How does a protein grip a surface where charged side chains sit among nonpolar ones? Burying the nonpolar parts is favorable, but a charge stripped of its water needs a polar partner in return. That is the problem posed by this site on a bacterial Peptidase A2B Ty3 transposon peptidase domain-containing protein, and our binder is a nanobody. Every structure and effect on binding here is a prediction model's best guess, and none has been measured.

Target: MAVIEQKIRLEGSLGEREVTALFDSGASVSCIRPDVVEEIAEAARLRKPFRISTADEKTFTEVYERVALDFYISEYRFATEFYLVPGLAEEVTIGATTMQQWRFKLDFEREEVIIDPRVTRMRI

Starting nanobody: EVQLVESGGGQVETGGSLRLSCQASGSISDIYFMAWFRQRPGKEREFVATINVKIGPTTYGSSVKGRFTISRDNAKSTVYLQMNSLKPEDTAVYYCYAYPIGRSSWGQGTQVTVSS

A model of the two together, with the target as the first chain:
Amino acid sequence: MAVIEQKIRLEGSLGEREVTALFDSGASVSCIRPDVVEEIAEAARLRKPFRISTADEKTFTEVYERVALDFYISEYRFATEFYLVPGLAEEVTIGATTMQQWRFKLDFEREEVIIDPRVTRMRI
Amino acid sequence: EVQLVESGGGQVETGGSLRLSCQASGSISDIYFMAWFRQRPGKEREFVATINVKIGPTTYGSSVKGRFTISRDNAKSTVYLQMNSLKPEDTAVYYCYAYPIGRSSWGQGTQVTVSS
Repeated sequence: MAVIEQKIRLEGSLGEREVTALFDSGASVSCIRPDVVEEIAEAARLRKPFRISTADEKTFTEVYERVALDFYISEYRFATEFYLVPGLAEEVTIGATTMQQWRFKLDFEREEVIIDPRVTRMRI
Repeated sequence: EVQLVESGGGQVETGGSLRLSCQASGSISDIYFMAWFRQRPGKEREFVATINVKIGPTTYGSSVKGRFTISRDNAKSTVYLQMNSLKPEDTAVYYCYAYPIGRSSWGQGTQVTVSS
């Protein structure tokens, strides 16, 4: 399991907050602890919960809410959906789907997330 | 609407123990998790412990793991934080939190002071 911790800035419709994010290539989806969201956005209630396997692989958690947020690494702006996971000890986990979308690479020797600036130019 | 009432705070010497309680009332059937957070002097509020009040699993912050235990009494709609081997660094206001609620639900906080 390969992880890197890095400070990021979250931004939503109600505000912004700096958090420590865990970049975890072993996690499929990105997750956020619900208390972190309260001052930055209103989460969307899911009509039916999702089940997400926990890191110990023996249990699952049900997720009743998700939220789309911007997040900044250095000066670069990204966006993803986060599932609200109340049992999460860390504030935020950035999972493999988000890392693939934005083509993040993890440099474990330097303990940093490598960003390709070309991906931050969105096209419609 | 949910109300959370904390109790059990106070002063204790290093190495001592305290038990905090948080009783939930109101629209409590939708609560899936209850948690304790704390705010130490001059610090941001930090996660302490959480429990899934429906099925029991717990998670702890690294600074308290092995010393603190969160537990529940669903008949009383109450969660507890048993704090053992207390250190001066545990001095903080301790807050109860409930999730998921249509709005944020925090208690008013209870002061814990650990003297040398």

Numbering runs sequentially along each chain, without an antibody scheme. Edits always refer to the nanobody, and each variant is compared with the current lead, initially this starting sequence.

## Variant 1: CDR2

Problem: How is predicted binding affected by N52→L?

Solution: Negatively. N52 has no stable contact, whereas leucine reaches the target's P86. The nanobody also shifts, picking up target P34, G87 and Y64 while its Y99 leaves target L84. The added contacts apparently fail to pay for that rearrangement.

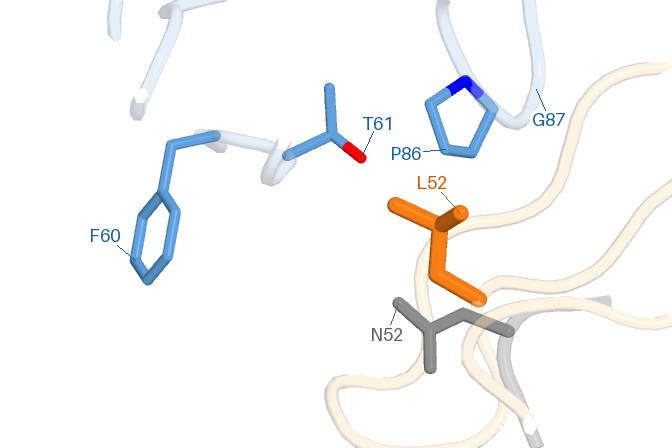
N52→L near target P86 and G87, with the old side chain gray, the new one orange and target residues blue. The close-ups each come from a single predicted structure, whose polar contacts are dashed; a bond that most other predictions lack is treated as absent in the text.

## Variant 2: CDR1 and CDR2

Problem: Are I28→T, N52→L and K54→D likely to harm binding?

Solution: Yes, likely very harmful. The model cannot place this variant reliably. None of the original residues holds the target steadily, so contacts offer no explanation.

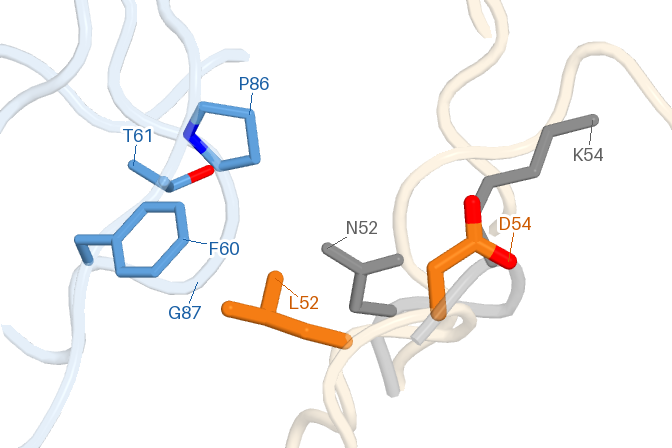
N52→L and K54→D, with target F60, T61, P86 and G87.

## Variant 3: Positions 32, 33 and 52

Problem: True or false: Y32→I, F33→M and N52→L would cost some binding.

Solution: False; predicted binding improves, and this becomes the current lead. In CDR1, I32 keeps tyrosine's contact with target Y64 and adds P86. M33 spans target P34 and P86, where phenylalanine met only P86, and L52 joins them on P86.

Since N52→L loses on its own, the CDR1 pair makes the difference. Perhaps trading rigid aromatic rings for aliphatic chains lets all three fit around the proline.

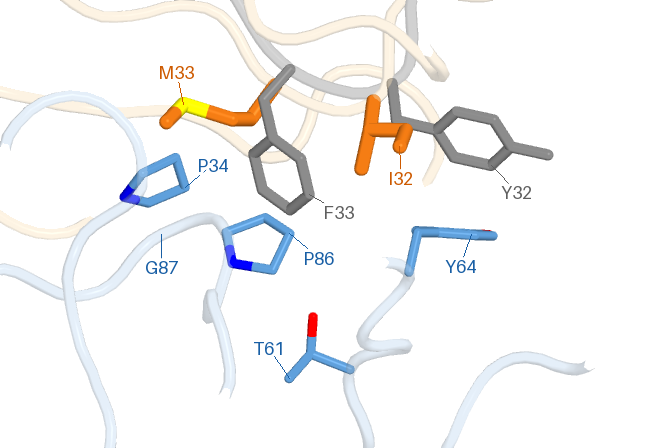
Y32→I and F33→M, with target P34, Y64 and P86.

## Variant 4: CDR2 and CDR3

Problem: Do L52→F, I101→V and G102→S weaken binding?

Solution: Yes, sharply, in the prediction. F52 still meets target P86, V101 still meets target Y64, and position 102 stays unengaged. However, the nanobody's T59 loses target A89. The bulkier ring may displace CDR2, though no edit is isolated.

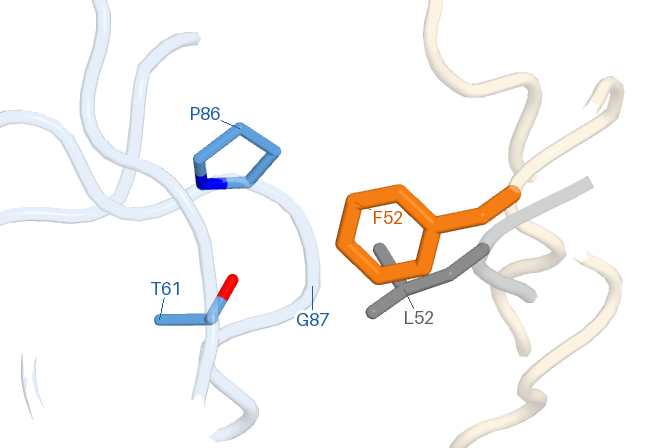
L52→F, with target T61, P86 and G87.

## Variant 5: All three loops

Problem: Give me a call on I32→T, I55→V and Y99→P: keep, cut or indifferent?

Solution: Cut; expected binding is far worse, with no dependable docking. I55 only grazes target F60, but I32 covers target Y64 and P86, and CDR3's Y99 rests on both target prolines while hydrogen-bonding to E65. Proline can supply neither that reach nor that bond, making it a plausible culprit.

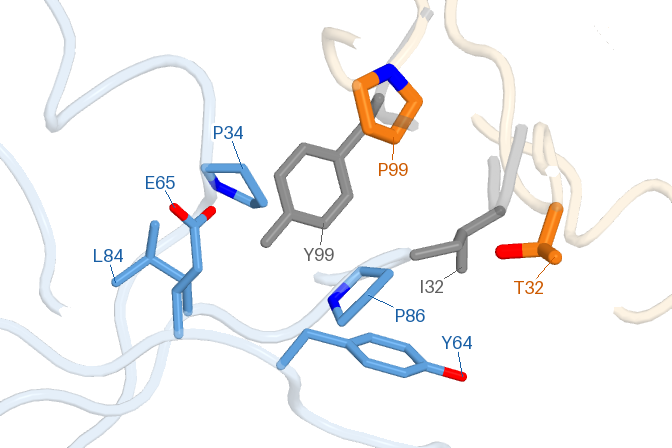
Y99→P and I32→T laid onto the earlier pose, with target P34, Y64, E65 and P86.

## Variant 6: Positions 28 and 53

Problem: Predict the consequence of I28→V and V53→I for target engagement.

Solution: Probably stronger engagement, and both edits carry forward. Neither position has a lasting target contact before or after, so any benefit is presumably indirect, perhaps through the shapes of CDR1 and CDR2.

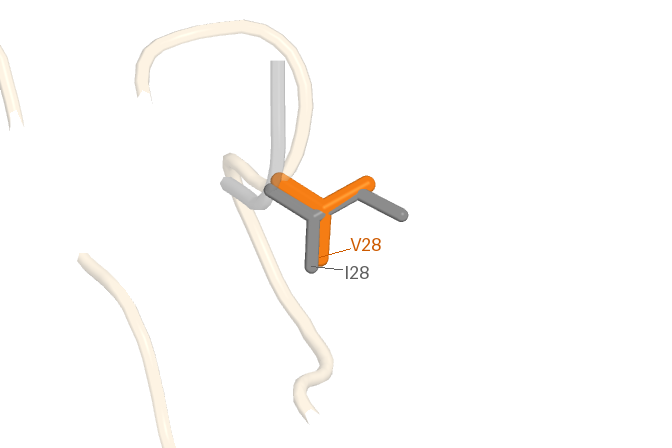
I28→V, with no target residue close enough to draw.

## Variant 7: Position 57

Problem: What does P57→T do to predicted binding?

Solution: Not much, so the current lead stays. Neither residue engages the target consistently, and CDR2 seems not to need proline's rigidity here.

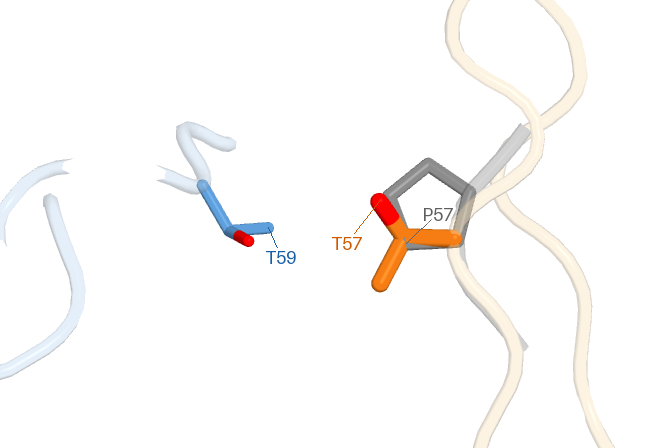
P57→T beside the target's T59.

## Variant 8: Positions 102 and 104

Problem: Are G102→W and S104→K likely to be harmful?

Solution: Yes, likely severely so. W102 lies against target R45, which glycine only brushes. K104 forms a salt bridge with target E65, but gives up serine's hydrogen bond to target E38, and the nanobody's M33 slips off target P34. These large CDR3 side chains may gain their partners at the expense of the overall fit.

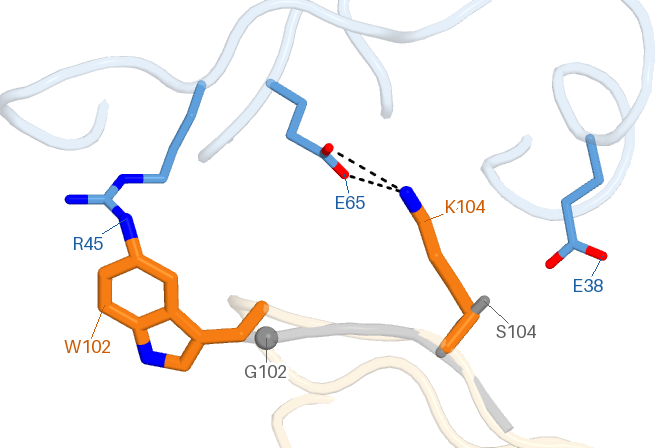
S104→K and G102→W, with target E38, R45 and E65.

## Variant 9: Position 54

Problem: True or false: K54→G would cost some binding.

Solution: True, the model expects a loss. Neither residue contacts the target steadily, yet the nanobody's framework F37 loses target R33. Glycine might loosen CDR2 enough to change how the binder sits.

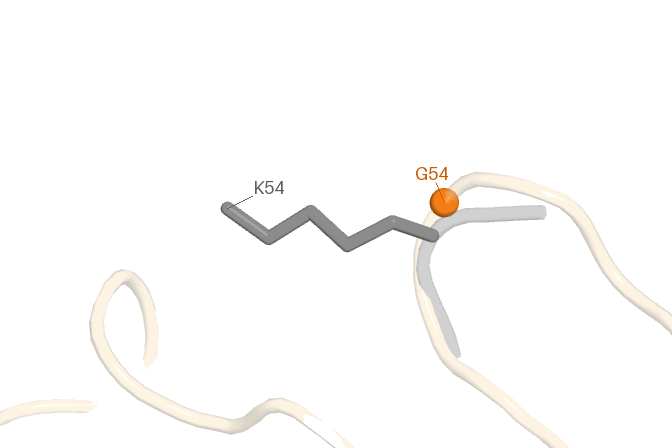
K54→G, with no target residue close enough to draw.

## Variant 10: Positions 99, 100 and 102

Problem: Do Y99→W, P100→Q and G102→D weaken binding?

Solution: Yes, predicted binding drops. W99 keeps the target's prolines but loses tyrosine's hydrogen bond to E65. Q100, like proline, stays unengaged. D102 gains a salt bridge to target R45 and a backbone hydrogen bond to E65, and the nanobody's I101 reaches both, while its W106 leaves target D35. The new contacts seemingly cannot offset the lost ones.

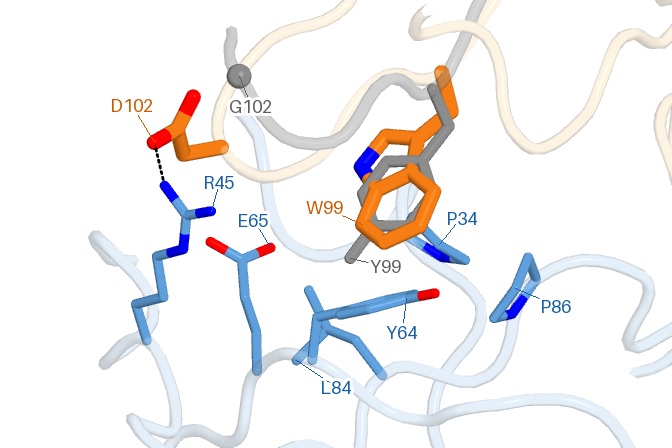
Y99→W and G102→D, with target P34, R45, E65 and P86.

## Variant 11: Positions 52, 99 and 104

Problem: Keep, cut or indifferent on L52→I, Y99→R and S104→A?

Solution: Cut; modelled binding falls steeply and the placement becomes uncertain. The edits alter L52's fit on target P86, remove Y99's ring from the prolines and delete the hydroxyl that S104 offers target E38. Any of these could contribute.

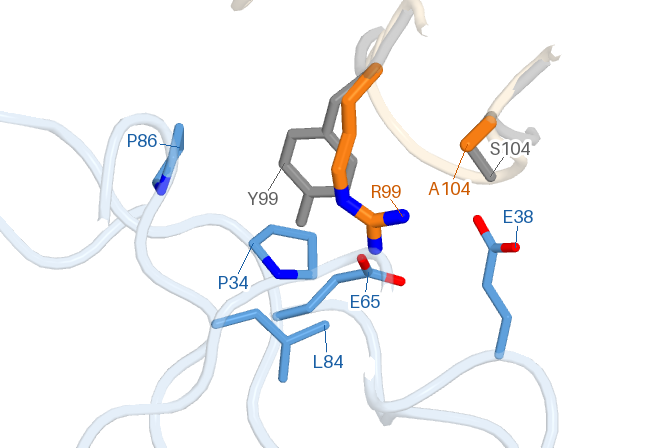
Y99→R and S104→A laid onto the earlier pose, with target P34, E38, E65 and P86.

## Variant 12: Positions 59, 97 and 102

Problem: Predict what T59→S, Y97→V and G102→S do to engagement.

Solution: Probably much weaker engagement, with no trustworthy pose. The nanobody's T59 hydrogen-bonds to the backbone of target G87 and leans on A89, Y97 covers target D35, and G102 skims target R45. Shrinking the first two may remove needed surface, but the blame cannot be divided.

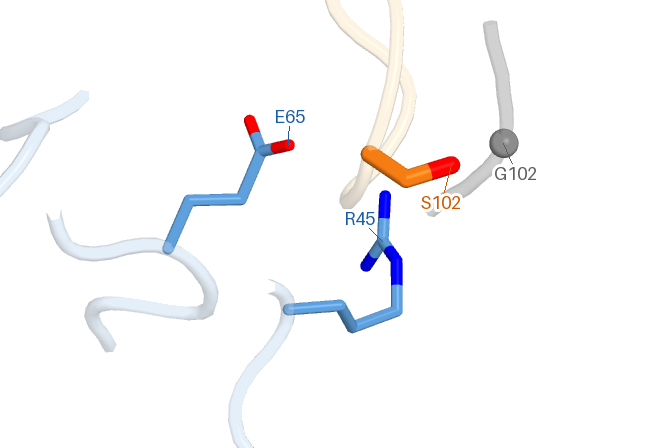
G102→S laid onto the earlier pose, with target R45 and E65.

## Variant 13: Position 97

Problem: How is predicted binding affected by Y97→Q alone?

Solution: Very negatively. Tyrosine sits against target D35, whereas glutamine only skims D35 and E38. The nanobody's I101 gains target R45, but its M33 and F37 lose target P34 and R33. This suggests the broad ring helps seat the binder along that whole stretch, which polarity alone cannot do.

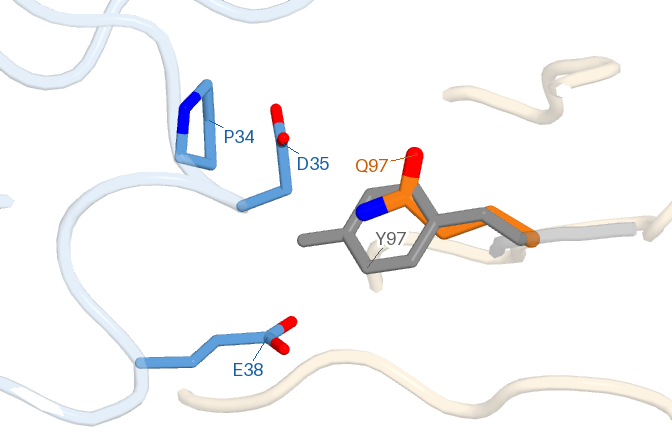
Y97→Q, with target P34, D35 and E38.

## Variant 14: Position 100

Problem: Is P100→M likely to harm binding?

Solution: No, likely beneficial, and it becomes the current lead. Proline has no stable contact, and methionine merely grazes target E65. Next door, though, the nanobody's I101 gains target R45, and its G102 backbone hydrogen-bonds to E65. Removing proline's constraint may let CDR3 settle closer. Similar contacts accompany P100→Q in variant 10, but here Y99 keeps its hydrogen bond.

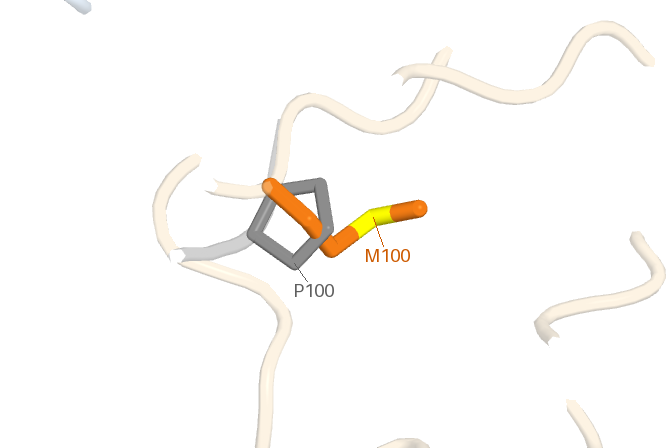
P100→M, with no target residue close enough to draw.

## Variant 15: Positions 32, 99 and 101

Problem: True or false: I32→F, Y99→Q and I101→T would cost some binding.

Solution: True, a large loss is predicted, and no convincing complex emerges. I32 and I101 both rest on target Y64, and Y99 on the prolines. Enlarging one and putting smaller polar residues at the other two plausibly disrupts this nonpolar patch.

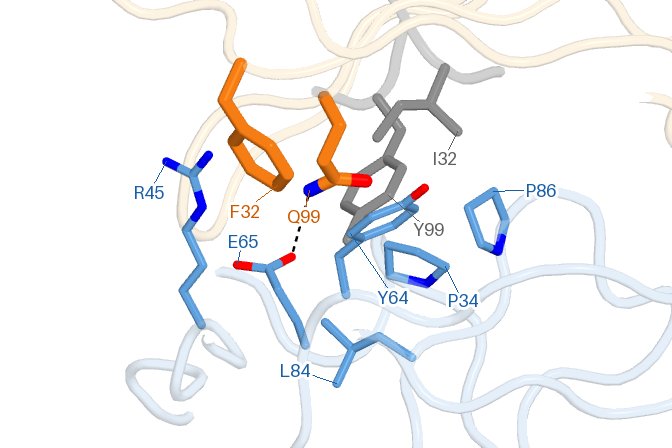
Y99→Q and I32→F, with target P34, Y64, E65 and P86.

## Variant 16: Positions 32, 57 and 101

Problem: Do I32→W, P57→E and I101→L weaken binding?

Solution: Yes, greatly, according to the model. L101 retains target R45, Y64 and E65. Like proline, E57 only brushes target T59, now along with F60. W32 keeps target Y64 but loses P86, echoing the original tyrosine, so a large ring may fit poorly here.

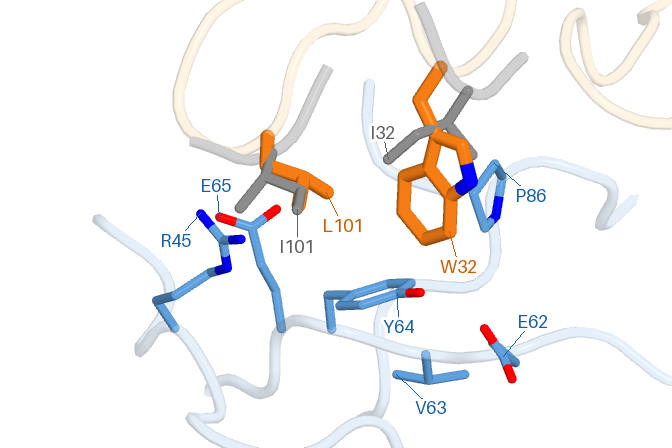
I101→L and I32→W, with target R45, Y64, E65 and P86.

## Variant 17: Positions 99 and 104

Problem: Keep, cut or indifferent on Y99→F and S104→E?

Solution: Cut; expected binding is far worse, and the model finds no reliable arrangement. The edits remove the hydroxyls that bond to target E65 and E38. Glutamate also brings negative charge toward an acidic surface, so repulsion may compound the loss.

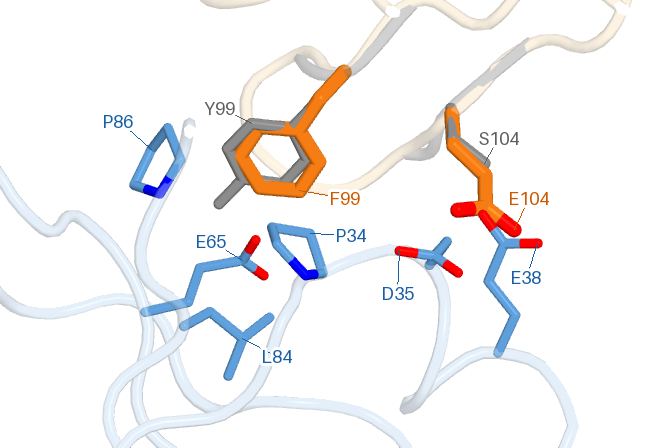
Y99→F and S104→E laid onto the earlier pose, with target D35, E38 and E65.

## What this target wants

The best design is variant 14, carrying I28→V, Y32→I, F33→M, N52→L, V53→I and P100→M. Its modelled interface is confident, and it is predicted to bind far better than the start.

Final nanobody: EVQLVESGGGQVETGGSLRLSCQASGSVSDIIMMAWFRQRPGKEREFVATILIKIGPTTYGSSVKGRFTISRDNAKSTVYLQMNSLKPEDTAVYYCYAYMIGRSSWGQGTQVTVSS

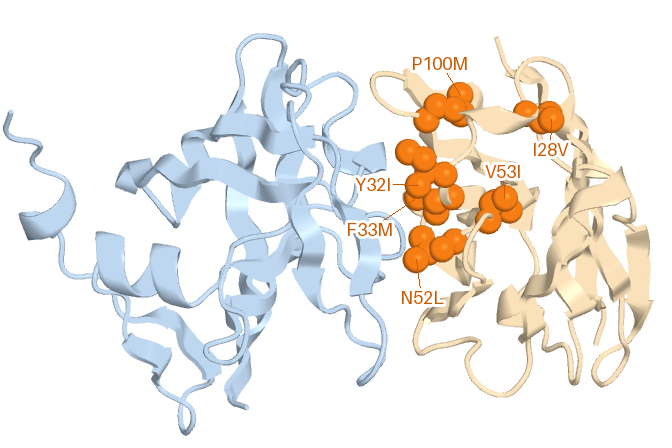
The final complex, with the target pale blue, the binder pale orange and side chains that differ from the start as orange spheres.

The predictions favor aliphatic side chains at nanobody positions 32, 33 and 52, fitted together around target P86, with I101 against target Y64. Framework F37 and F47 cover target R33, while the nanobody's T50 and T59 hold the target's G87–A89 loop.

For the acidic patch, they favor neutral hydrogen-bond donors: the nanobody's Y97 and W106 over target D35 and bonded to E38, S104 also bonded to E38, and Y99 linking the target's prolines to E65. Methionine in place of proline at 100 appears to help the G102 backbone reach E65 too.

The changes to avoid are glutamine at 97, glycine at 54 and leucine at 52 without the CDR1 edits. Replacing Y99, G102 or S104, or putting large rings at 32 or 52, also looks risky, though those edits only appear in combinations. Even variants that gain a salt bridge fare worse in the predictions when existing contacts give way.